# Designing a minibinder for acyl carrier protein

The target is bacterial acyl carrier protein.

Target sequence: MNRSEIEATVKKIIVDKLGREESAITPEANFTADLGADSLDTVELIMEFEKQFNLNIPDTEAQNIQTVGDAINYIEANLK

Starting binder sequence: SPAPRSVRELAALVRELEREPGKTPEDILAELRRRFPGEEEYVAAVRYYFAGRISPEEVAEARAIPGALSAAKELIRELNQ

This is the structural model for those sequences.
């Protein structure tokens, strides 16, 4: 799975969970500050990333996922 | 009453408390802290579940508790069934 495919899937998850327009979902967008996610939303996003990409995201790594780009980078580095 | 032995038991307790008329998320958290003072991980997981319905400061406290996010994932999974 290449980075472009990862990005498309991550954007879909964010649209589905947060209801934001795809144009607002940039690599620099912070889940809480820019996309309006509360802490429950962020947990649910992490759970959906784990499910869709068949990953386990430890608590320490999840704390470092603050932007859309952070999520894409983590998934890309940890696939397979 | 003994503390929940699993996140599944915690979920059942949260459901039961939520059925009580007039019980707010803050009431539930205060009761859990009072009844189970040593269960920081479970209380923190419930704070995550109630995010958006309690103060941001209470949710921020959950972030500091080791294991809270993992417990929150399990709790949310159980409660969404």
């Amino acid at each position: 799975m290449n980075r472009s495919e990862i990005e498309a899937t991550v954007k879909k998850i964010i649209v589905d969970k947060l209801g934001r327009e795809e144009s607002a979902i940039t690599p620099e967008a912070n889940f809480t500050a820019d996309l309006g996610a509360d802490s429950l939303d962020t947990v649910e996003l992490i759970m959906e990333f784990e499910k869709q990409f068949n990953l386990n995201i430890p608590d320490t790594e999840a704390q470092n996922i603050q932007t859309v780009g952070d999520a894409i980078n983590y998934i890309e580095a940890n696939l397979k | 009453s003994p503390a929940p032995r699993s996140v599944r038991e915690l979920a059942a307790l949260v459901r039961e408390l939520e059925r009580e008329p007039g019980k707010t998320p803050e009431d539930i958290l205060a009761e859990l802290r009072r009844r189970f003072p040593g269960e920081e991980e479970y209380v923190a997981a419930v704070r995550y579940y109630f995010a958006g319905r309690i103060s941001p400061e209470e949710v921020a406290e959950a972030r500091a508790i080791p294991g809270a996010l993992s417990a929150a994932k399990e709790l949310i999974r159980e409660l969404n069934q």

Every structure and binding outcome here is a computed prediction; none was measured experimentally.

## R63L/S70K

The binder's R63 (helix 4) and S70 (helix 5) hydrogen-bond to target S39 and D59, respectively. Would R63L/S70K be a gain or a loss for predicted binding, relative to the starting design, our first parent?

Result: A large loss. The variant cannot be placed reliably on the target. Leucine's side chain cannot hydrogen-bond, and lysine may be too long for serine's place, but either change could be responsible.

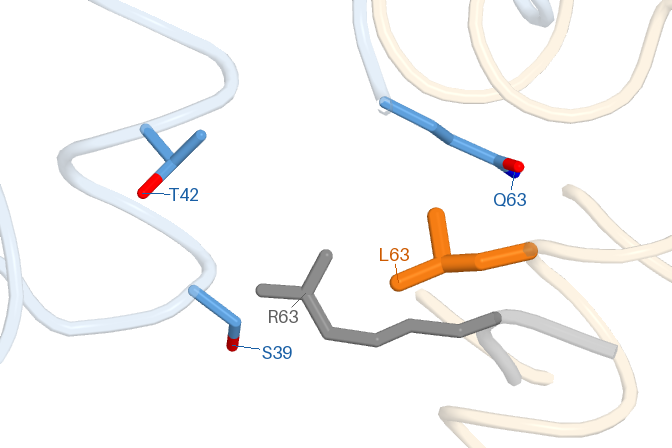
R63L near target S39, T42 and Q63, with the old side chain gray, the new one orange and target residues blue. In every panel, a dashed line is a polar contact in that particular model; the text counts only contacts that most of the models share.

## K73L

The binder's K73, in helix 5, lies against target M47, forms a salt bridge with E50 and hydrogen-bonds to the I57 backbone. Does K73L push predicted affinity up or down?

Result: Far down, with no dependable binding pose. Leucine keeps some hydrocarbon bulk, but the missing amino group probably anchored the helix through both polar bonds.

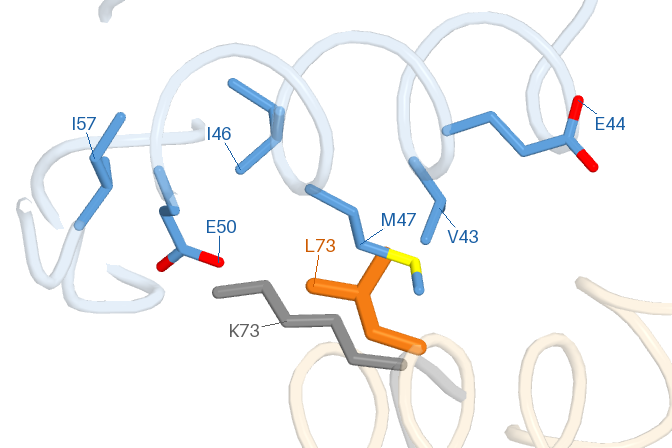
K73L overlaid on the parent's pose, near target M47, E50 and I57.

## G67N

The binder's G67, in a loop, only grazes target D59. Is the G67N variant predicted to bind less or more avidly than the parent?

Result: About equally avidly, so the parent stays. Asparagine also just brushes D59, apparently fitting without adding anything useful.

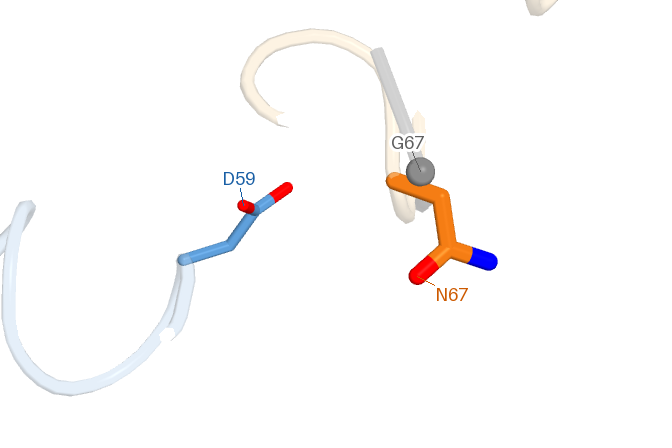
G67N beside target D59.

## G67N/I76N

The same loop change now joins one at the binder's I76, which rests on target L40, V43 and M47 from helix 5. Would G67N/I76N be a gain or a loss in modelled binding?

Result: A large loss, leaving the pose uncertain. Since G67N alone is neutral, I76N is the likely cause: a polar amide poorly suits this hydrophobic patch.

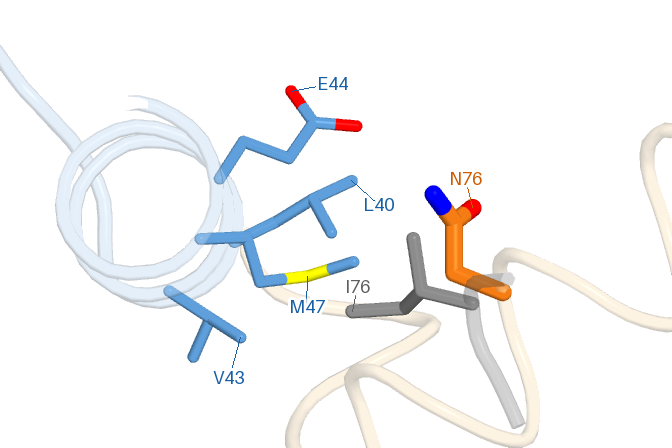
I76N overlaid on the parent's pose, near target L40, V43 and M47.

## Y48K/G67V

The binder's Y48, in helix 3, leans on target S39 and V43, while its G67 skims target D59. Which way does Y48K/G67V move predicted affinity?

Result: Sharply down, and no convincing complex emerges. Lysine may bury a charge beside V43, and branched valine may strain the loop; their effects cannot be separated.

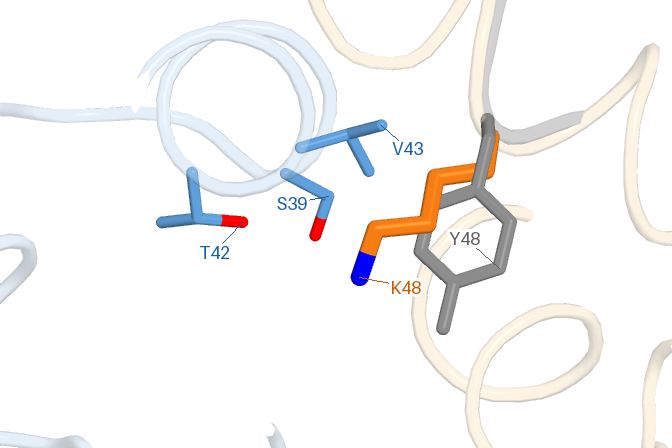
Y48K overlaid on the parent's pose, near target S39, T42 and V43.

## I65T

The binder's I65 sits in a loop and has no consistent contact with the target. Should we expect the I65T variant to bind less or more avidly?

Result: More avidly, and it becomes the parent. T65 makes no steady contact either, but the binder's R77 gains a salt bridge with target E50. The benefit appears indirect, and the contacts do not show how it arises.

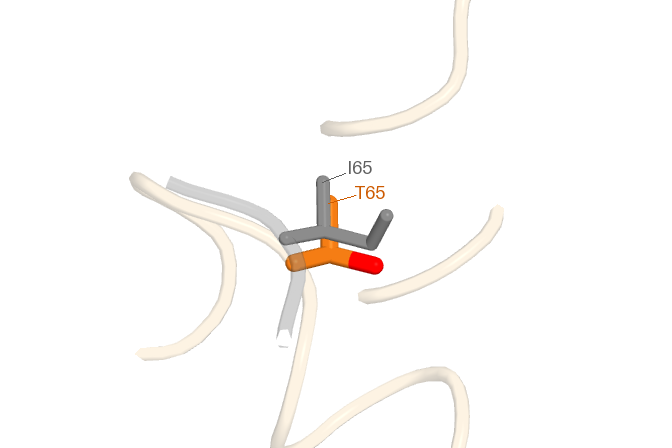
I65T, with no target residue close enough to draw.

## Y48L/K73R

The binder's Y48 covers target S39 and V43, and its K73 engages target M47, E50 and the I57 backbone. Is Y48L/K73R a predicted gain or loss?

Result: A large loss, without a trustworthy pose. Arginine preserves the charge, but its broad tip may not fit where lysine's does. The smaller side chain at 48 could also contribute.

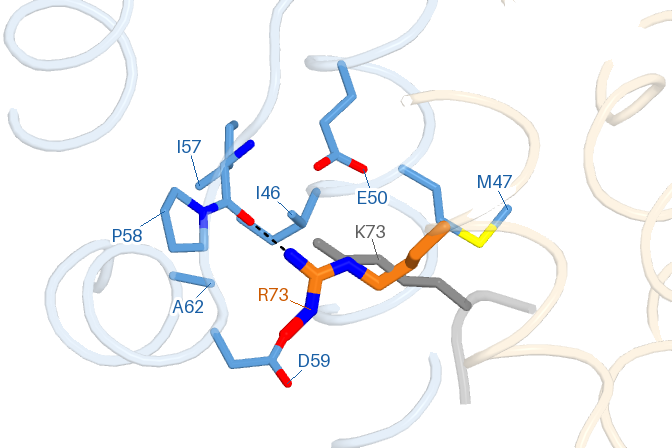
K73R among target M47, E50, I57 and D59.

## Y48I/V59E

The binder's Y48 contacts target S39 and V43; its V59, in helix 4, hardly reaches target S39. Does Y48I/V59E raise or lower computed affinity?

Result: It raises it, and both changes carry forward. I48 keeps the S39 contact but lets go of V43, while E59 hydrogen-bonds to both the side chain and backbone of S39. The binder's A51 also gains contact with target D38, and its R63 settles against S39. The new hydrogen bonds plausibly help, though neither change is tested alone.

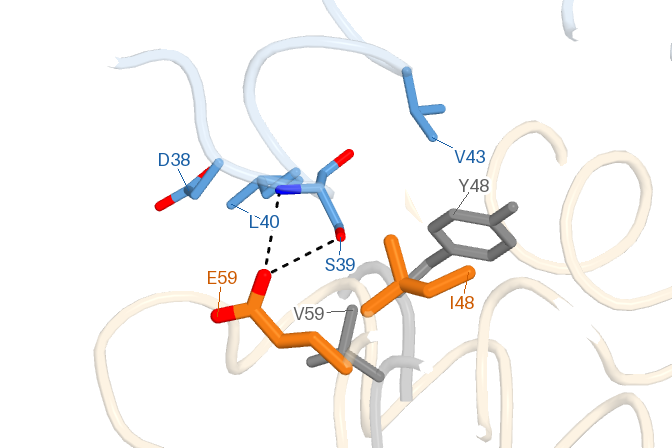
Y48I/V59E near target D38, S39, L40 and V43.

## I48E

The binder's I48 now sits against target S39. Is the I48E variant modelled as binding less or more avidly than the parent?

Result: Much less avidly, with its placement unresolved. Glutamate brings a negative charge near the target's hydrophobic L40 and V43 and acidic D38. Together with the lysine variant, this suggests that charge is unwelcome here.

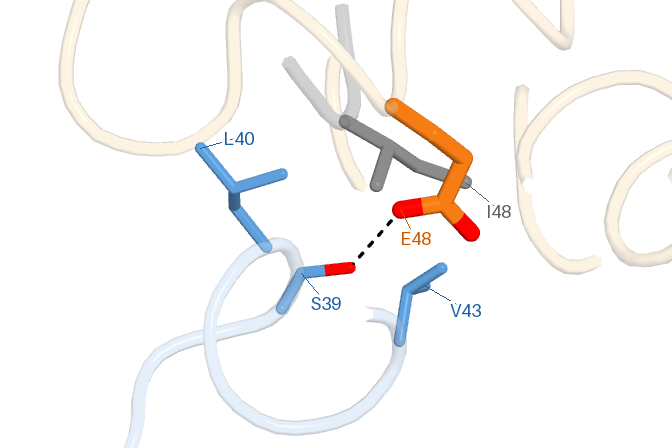
I48E near target S39, L40 and V43.

## Y49A/K73Y

The binder's Y49, in helix 3, lightly touches target L40. Its K73 meets target M47 and the I57 backbone and, in this parent, pairs with both E50 and D59. Would Y49A/K73Y bring a predicted gain or loss?

Result: A large loss, and no reliable pose. Tyrosine cannot form those salt bridges, which echoes K73L, although removing the ring at 49 may also weaken the binder's fold.

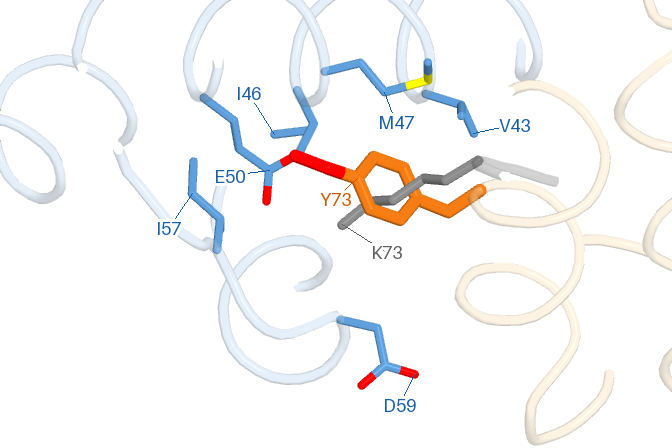
K73Y among target M47, E50, I57 and D59.

## Y49I/R77I

The binder's Y49 grazes target L40, and its R77, in helix 5, forms a salt bridge with target E50. Does Y49I/R77I send expected affinity up or down?

Result: Down. I49 still grazes L40, while I77 trades the salt bridge for contact with M47. The binder's R63 loses its hydrogen bond to target S39, but its I48 backbone gains one, its E59 nestles against S39, and its R63 backbone bonds to target Q63. Losing a positive charge near E50 may outweigh these additions, though Y49I could share the cost.

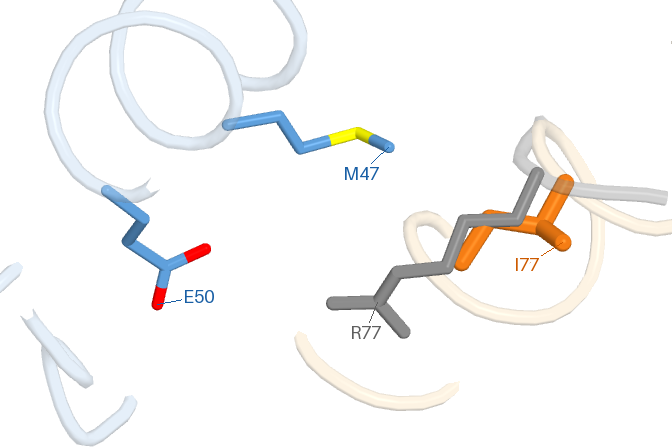
R77I beside target M47 and E50.

## A51G/E59Q

The binder's A51, in a loop, presses against target D38, S39 and L40, and its E59 hydrogen-bonds to the S39 side chain and backbone. Is the A51G/E59Q variant predicted to bind less or more avidly?

Result: Far more avidly, making it the new parent. G51 only skims those three residues, while Q59 keeps both hydrogen bonds and also lies against S39. The binder's I48 gains backbone hydrogen bonds to target S39 and L40 and contact with V43, although its R63 leaves S39. Removing a methyl group may let the backbones approach, and glutamine may avoid repulsion from D38; the credit cannot be divided.

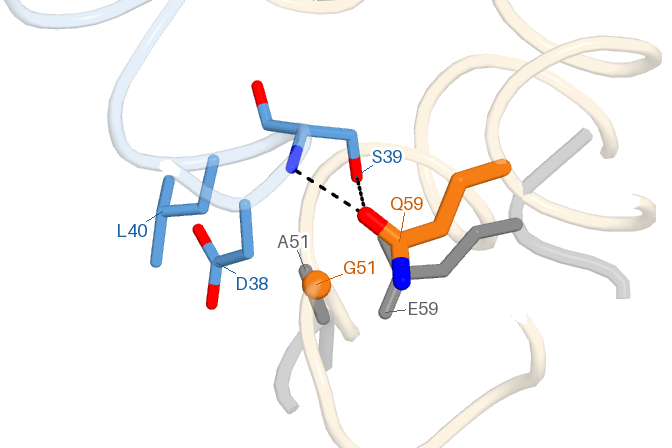
A51G/E59Q near target D38, S39 and L40.

## L69V

The binder's L69, in helix 5, rests against target D59 and Q63. Would L69V be a gain or a loss for modelled binding?

Result: Neither, and the parent is kept. V69 gives up Q63 but still contacts D59, adding a backbone hydrogen bond to it. The binder's R63 and I76 pick up contacts with target S39 and E44, respectively, perhaps offsetting the shorter side chain.

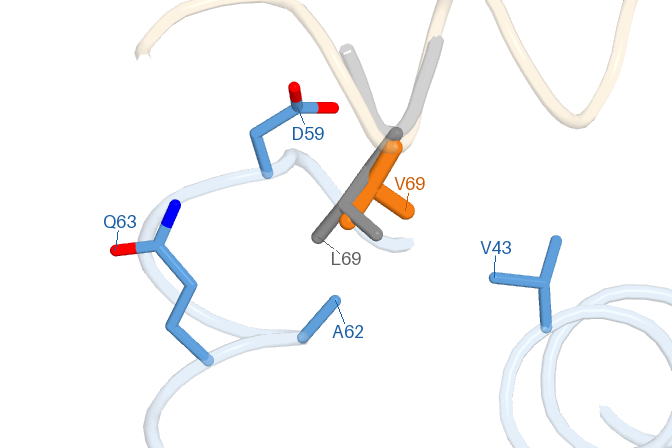
L69V near target V43, D59 and Q63.

## G67A/R77Q

The binder's G67 brushes target D59, and in this parent its R77 lies along target M47. Does G67A/R77Q push predicted affinity up or down?

Result: Far down. A67 has no steady contact, while Q77 retains M47. The binder's P66 now meets target D59 and T60, and its K73 pairs with D59. However, its I48 loses target V43 and its Q59 loses both hydrogen bonds to S39. The binder seems to shift at the expense of the S39 site, and either change might cause this.

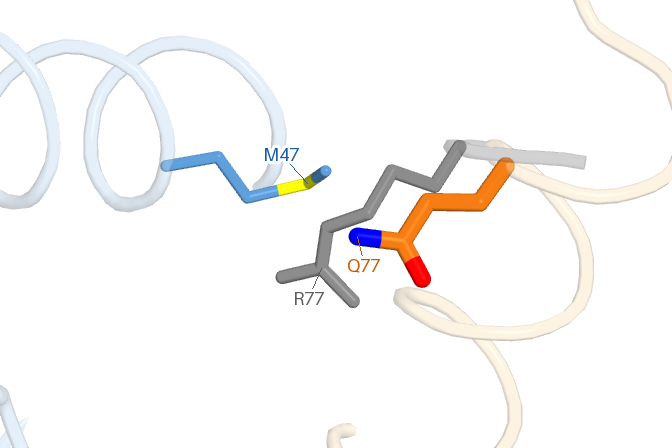
R77Q beside target M47.

## I48L/Q59R

The binder's I48 contacts target S39 and V43 and hydrogen-bonds through its backbone to S39 and L40. Its Q59 lies against S39 and bonds to it through side chain and backbone. Should the I48L/Q59R variant be expected to bind less or more avidly?

Result: Much less avidly. L48 preserves isoleucine's contacts, but R59 touches S39 without hydrogen-bonding, and the binder's R63 and L69 lose contacts with target Q63. Suspicion falls on arginine, which cannot accept a hydrogen bond as glutamine and glutamate can, though leucine is not cleared.

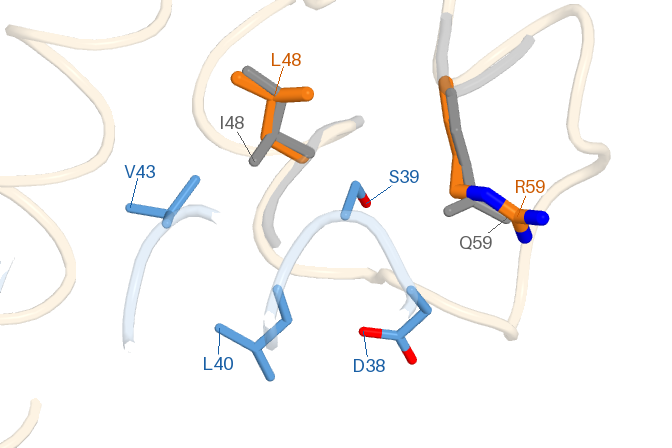
I48L/Q59R near target S39, L40 and V43.

## G51Y

The binder's G51 makes only faint contact with target D38, S39 and L40. Would G51Y be a predicted gain or loss?

Result: A large loss. Y51 presses on D38 and S39, the binder's L69 reaches target V43, and its R77 pairs with target E50. Yet backbone hydrogen bonds disappear, from the binder's I48 to target S39 and L40 and from its G52 to target D38. The ring probably props the two proteins apart.

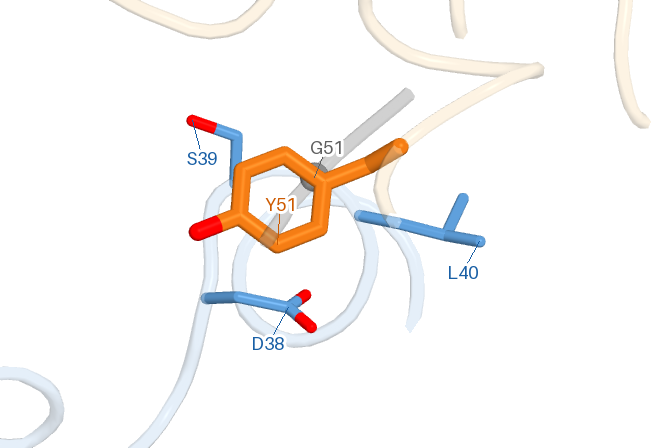
G51Y near target D38, S39 and L40.

## K73F/I76K

The binder's K73 holds target M47, E50 and the I57 backbone, while its I76 covers target L40, V43 and M47. Which way does K73F/I76K move computed affinity?

Result: Steeply down, with no credible pose. Phenylalanine removes the charge facing E50, and lysine puts one on the hydrophobic patch. Either mismatch might be enough.

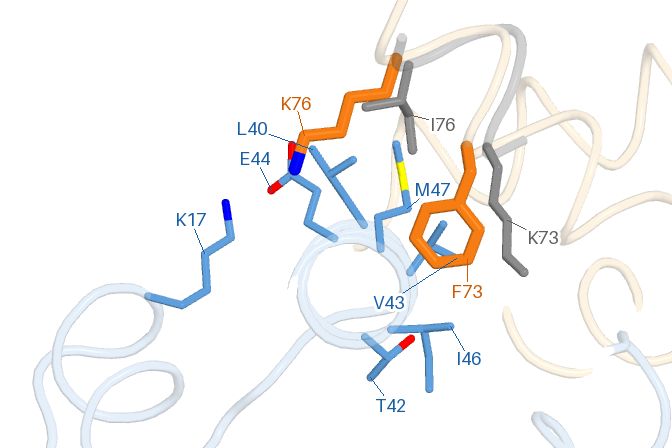
K73F/I76K overlaid on the parent's pose, near target L40, V43 and M47.

## G51N/I76M

The binder's G51 skims target D38, S39 and L40, and its I76 sits on target L40, V43 and M47. Is the G51N/I76M variant predicted to bind less or more avidly?

Result: Far less avidly, and its position on the target is uncertain. Asparagine may crowd the loop as tyrosine seems to, while methionine, though hydrophobic, lacks isoleucine's compact branched shape. Neither change is isolated.

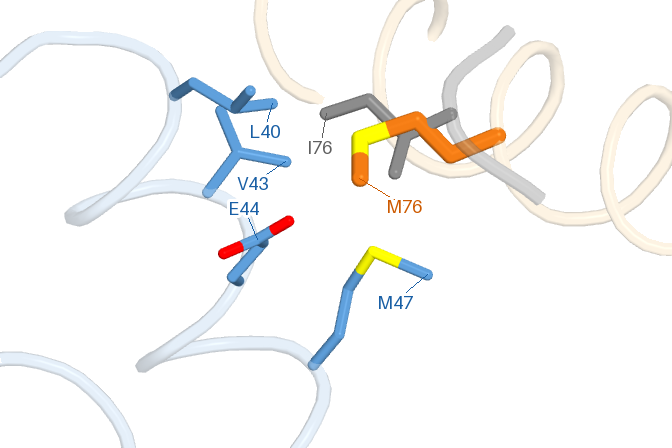
I76M near target L40, V43 and M47.

## R47K

The binder's R47, in helix 3, makes marginal contact with target S39. Would R47K be a gain or a loss for predicted binding?

Result: Neither, so the parent stands. K47 keeps the charge and the same faint contact, suggesting that either basic residue serves.

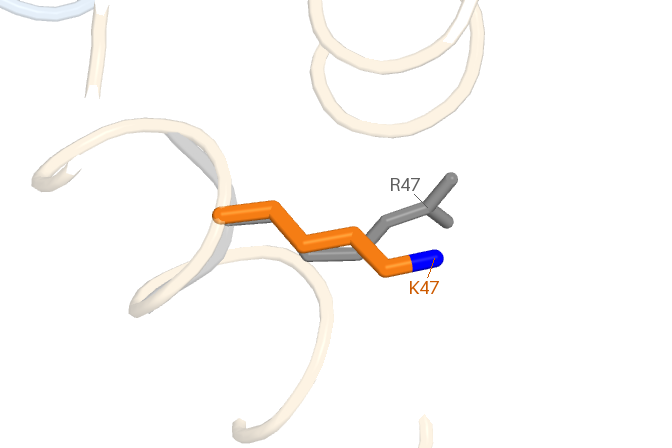
R47K, with no target residue close enough to draw.

## What this target wants from a binder

The best design is the A51G/E59Q variant, which differs from the start by Y48I/A51G/V59Q/I65T. It is predicted to bind far better, with a confidently modelled interface.

Final binder sequence: SPAPRSVRELAALVRELEREPGKTPEDILAELRRRFPGEEEYVAAVRIYFGGRISPEEQAEARATPGALSAAKELIRELNQ

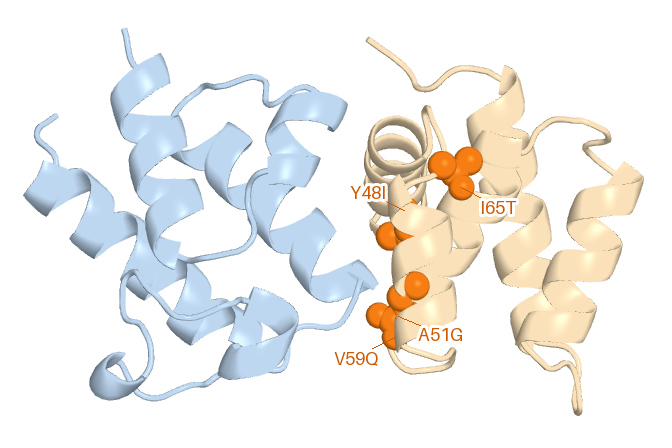
The final complex, with the target pale blue, the binder pale orange and side chains that differ from the start as orange spheres.

Around target D38, S39 and L40, the predictions favor a close backbone approach. That means a hydrophobic residue such as isoleucine at binder position 48, glycine at 51, and a hydrogen-bond acceptor, glutamine in the best design, at 59. The backbones of binder I48 and G52 supply further hydrogen bonds.

Along the binder's helix 5, they favor isoleucine at 76 against target L40, V43 and M47, and lysine at 73 to reach target E50 and the I57 backbone. Every variant replacing either does far worse, though most carry another change. Binder S70 hydrogen-bonds to target D59, R63 bonds to target T42, A62 and Q63, and R77 lies along target M47; all three are worth keeping, on evidence from paired changes only. Threonine at binder position 65 helps indirectly, while L69V, R47K and the earlier G67N are tolerated.

The predictions argue against charge at binder position 48, bulk at 51, polar side chains at 76 and, less certainly, arginine at 59. They also disfavor new contacts that come at the cost of the hydrogen bonds around target S39.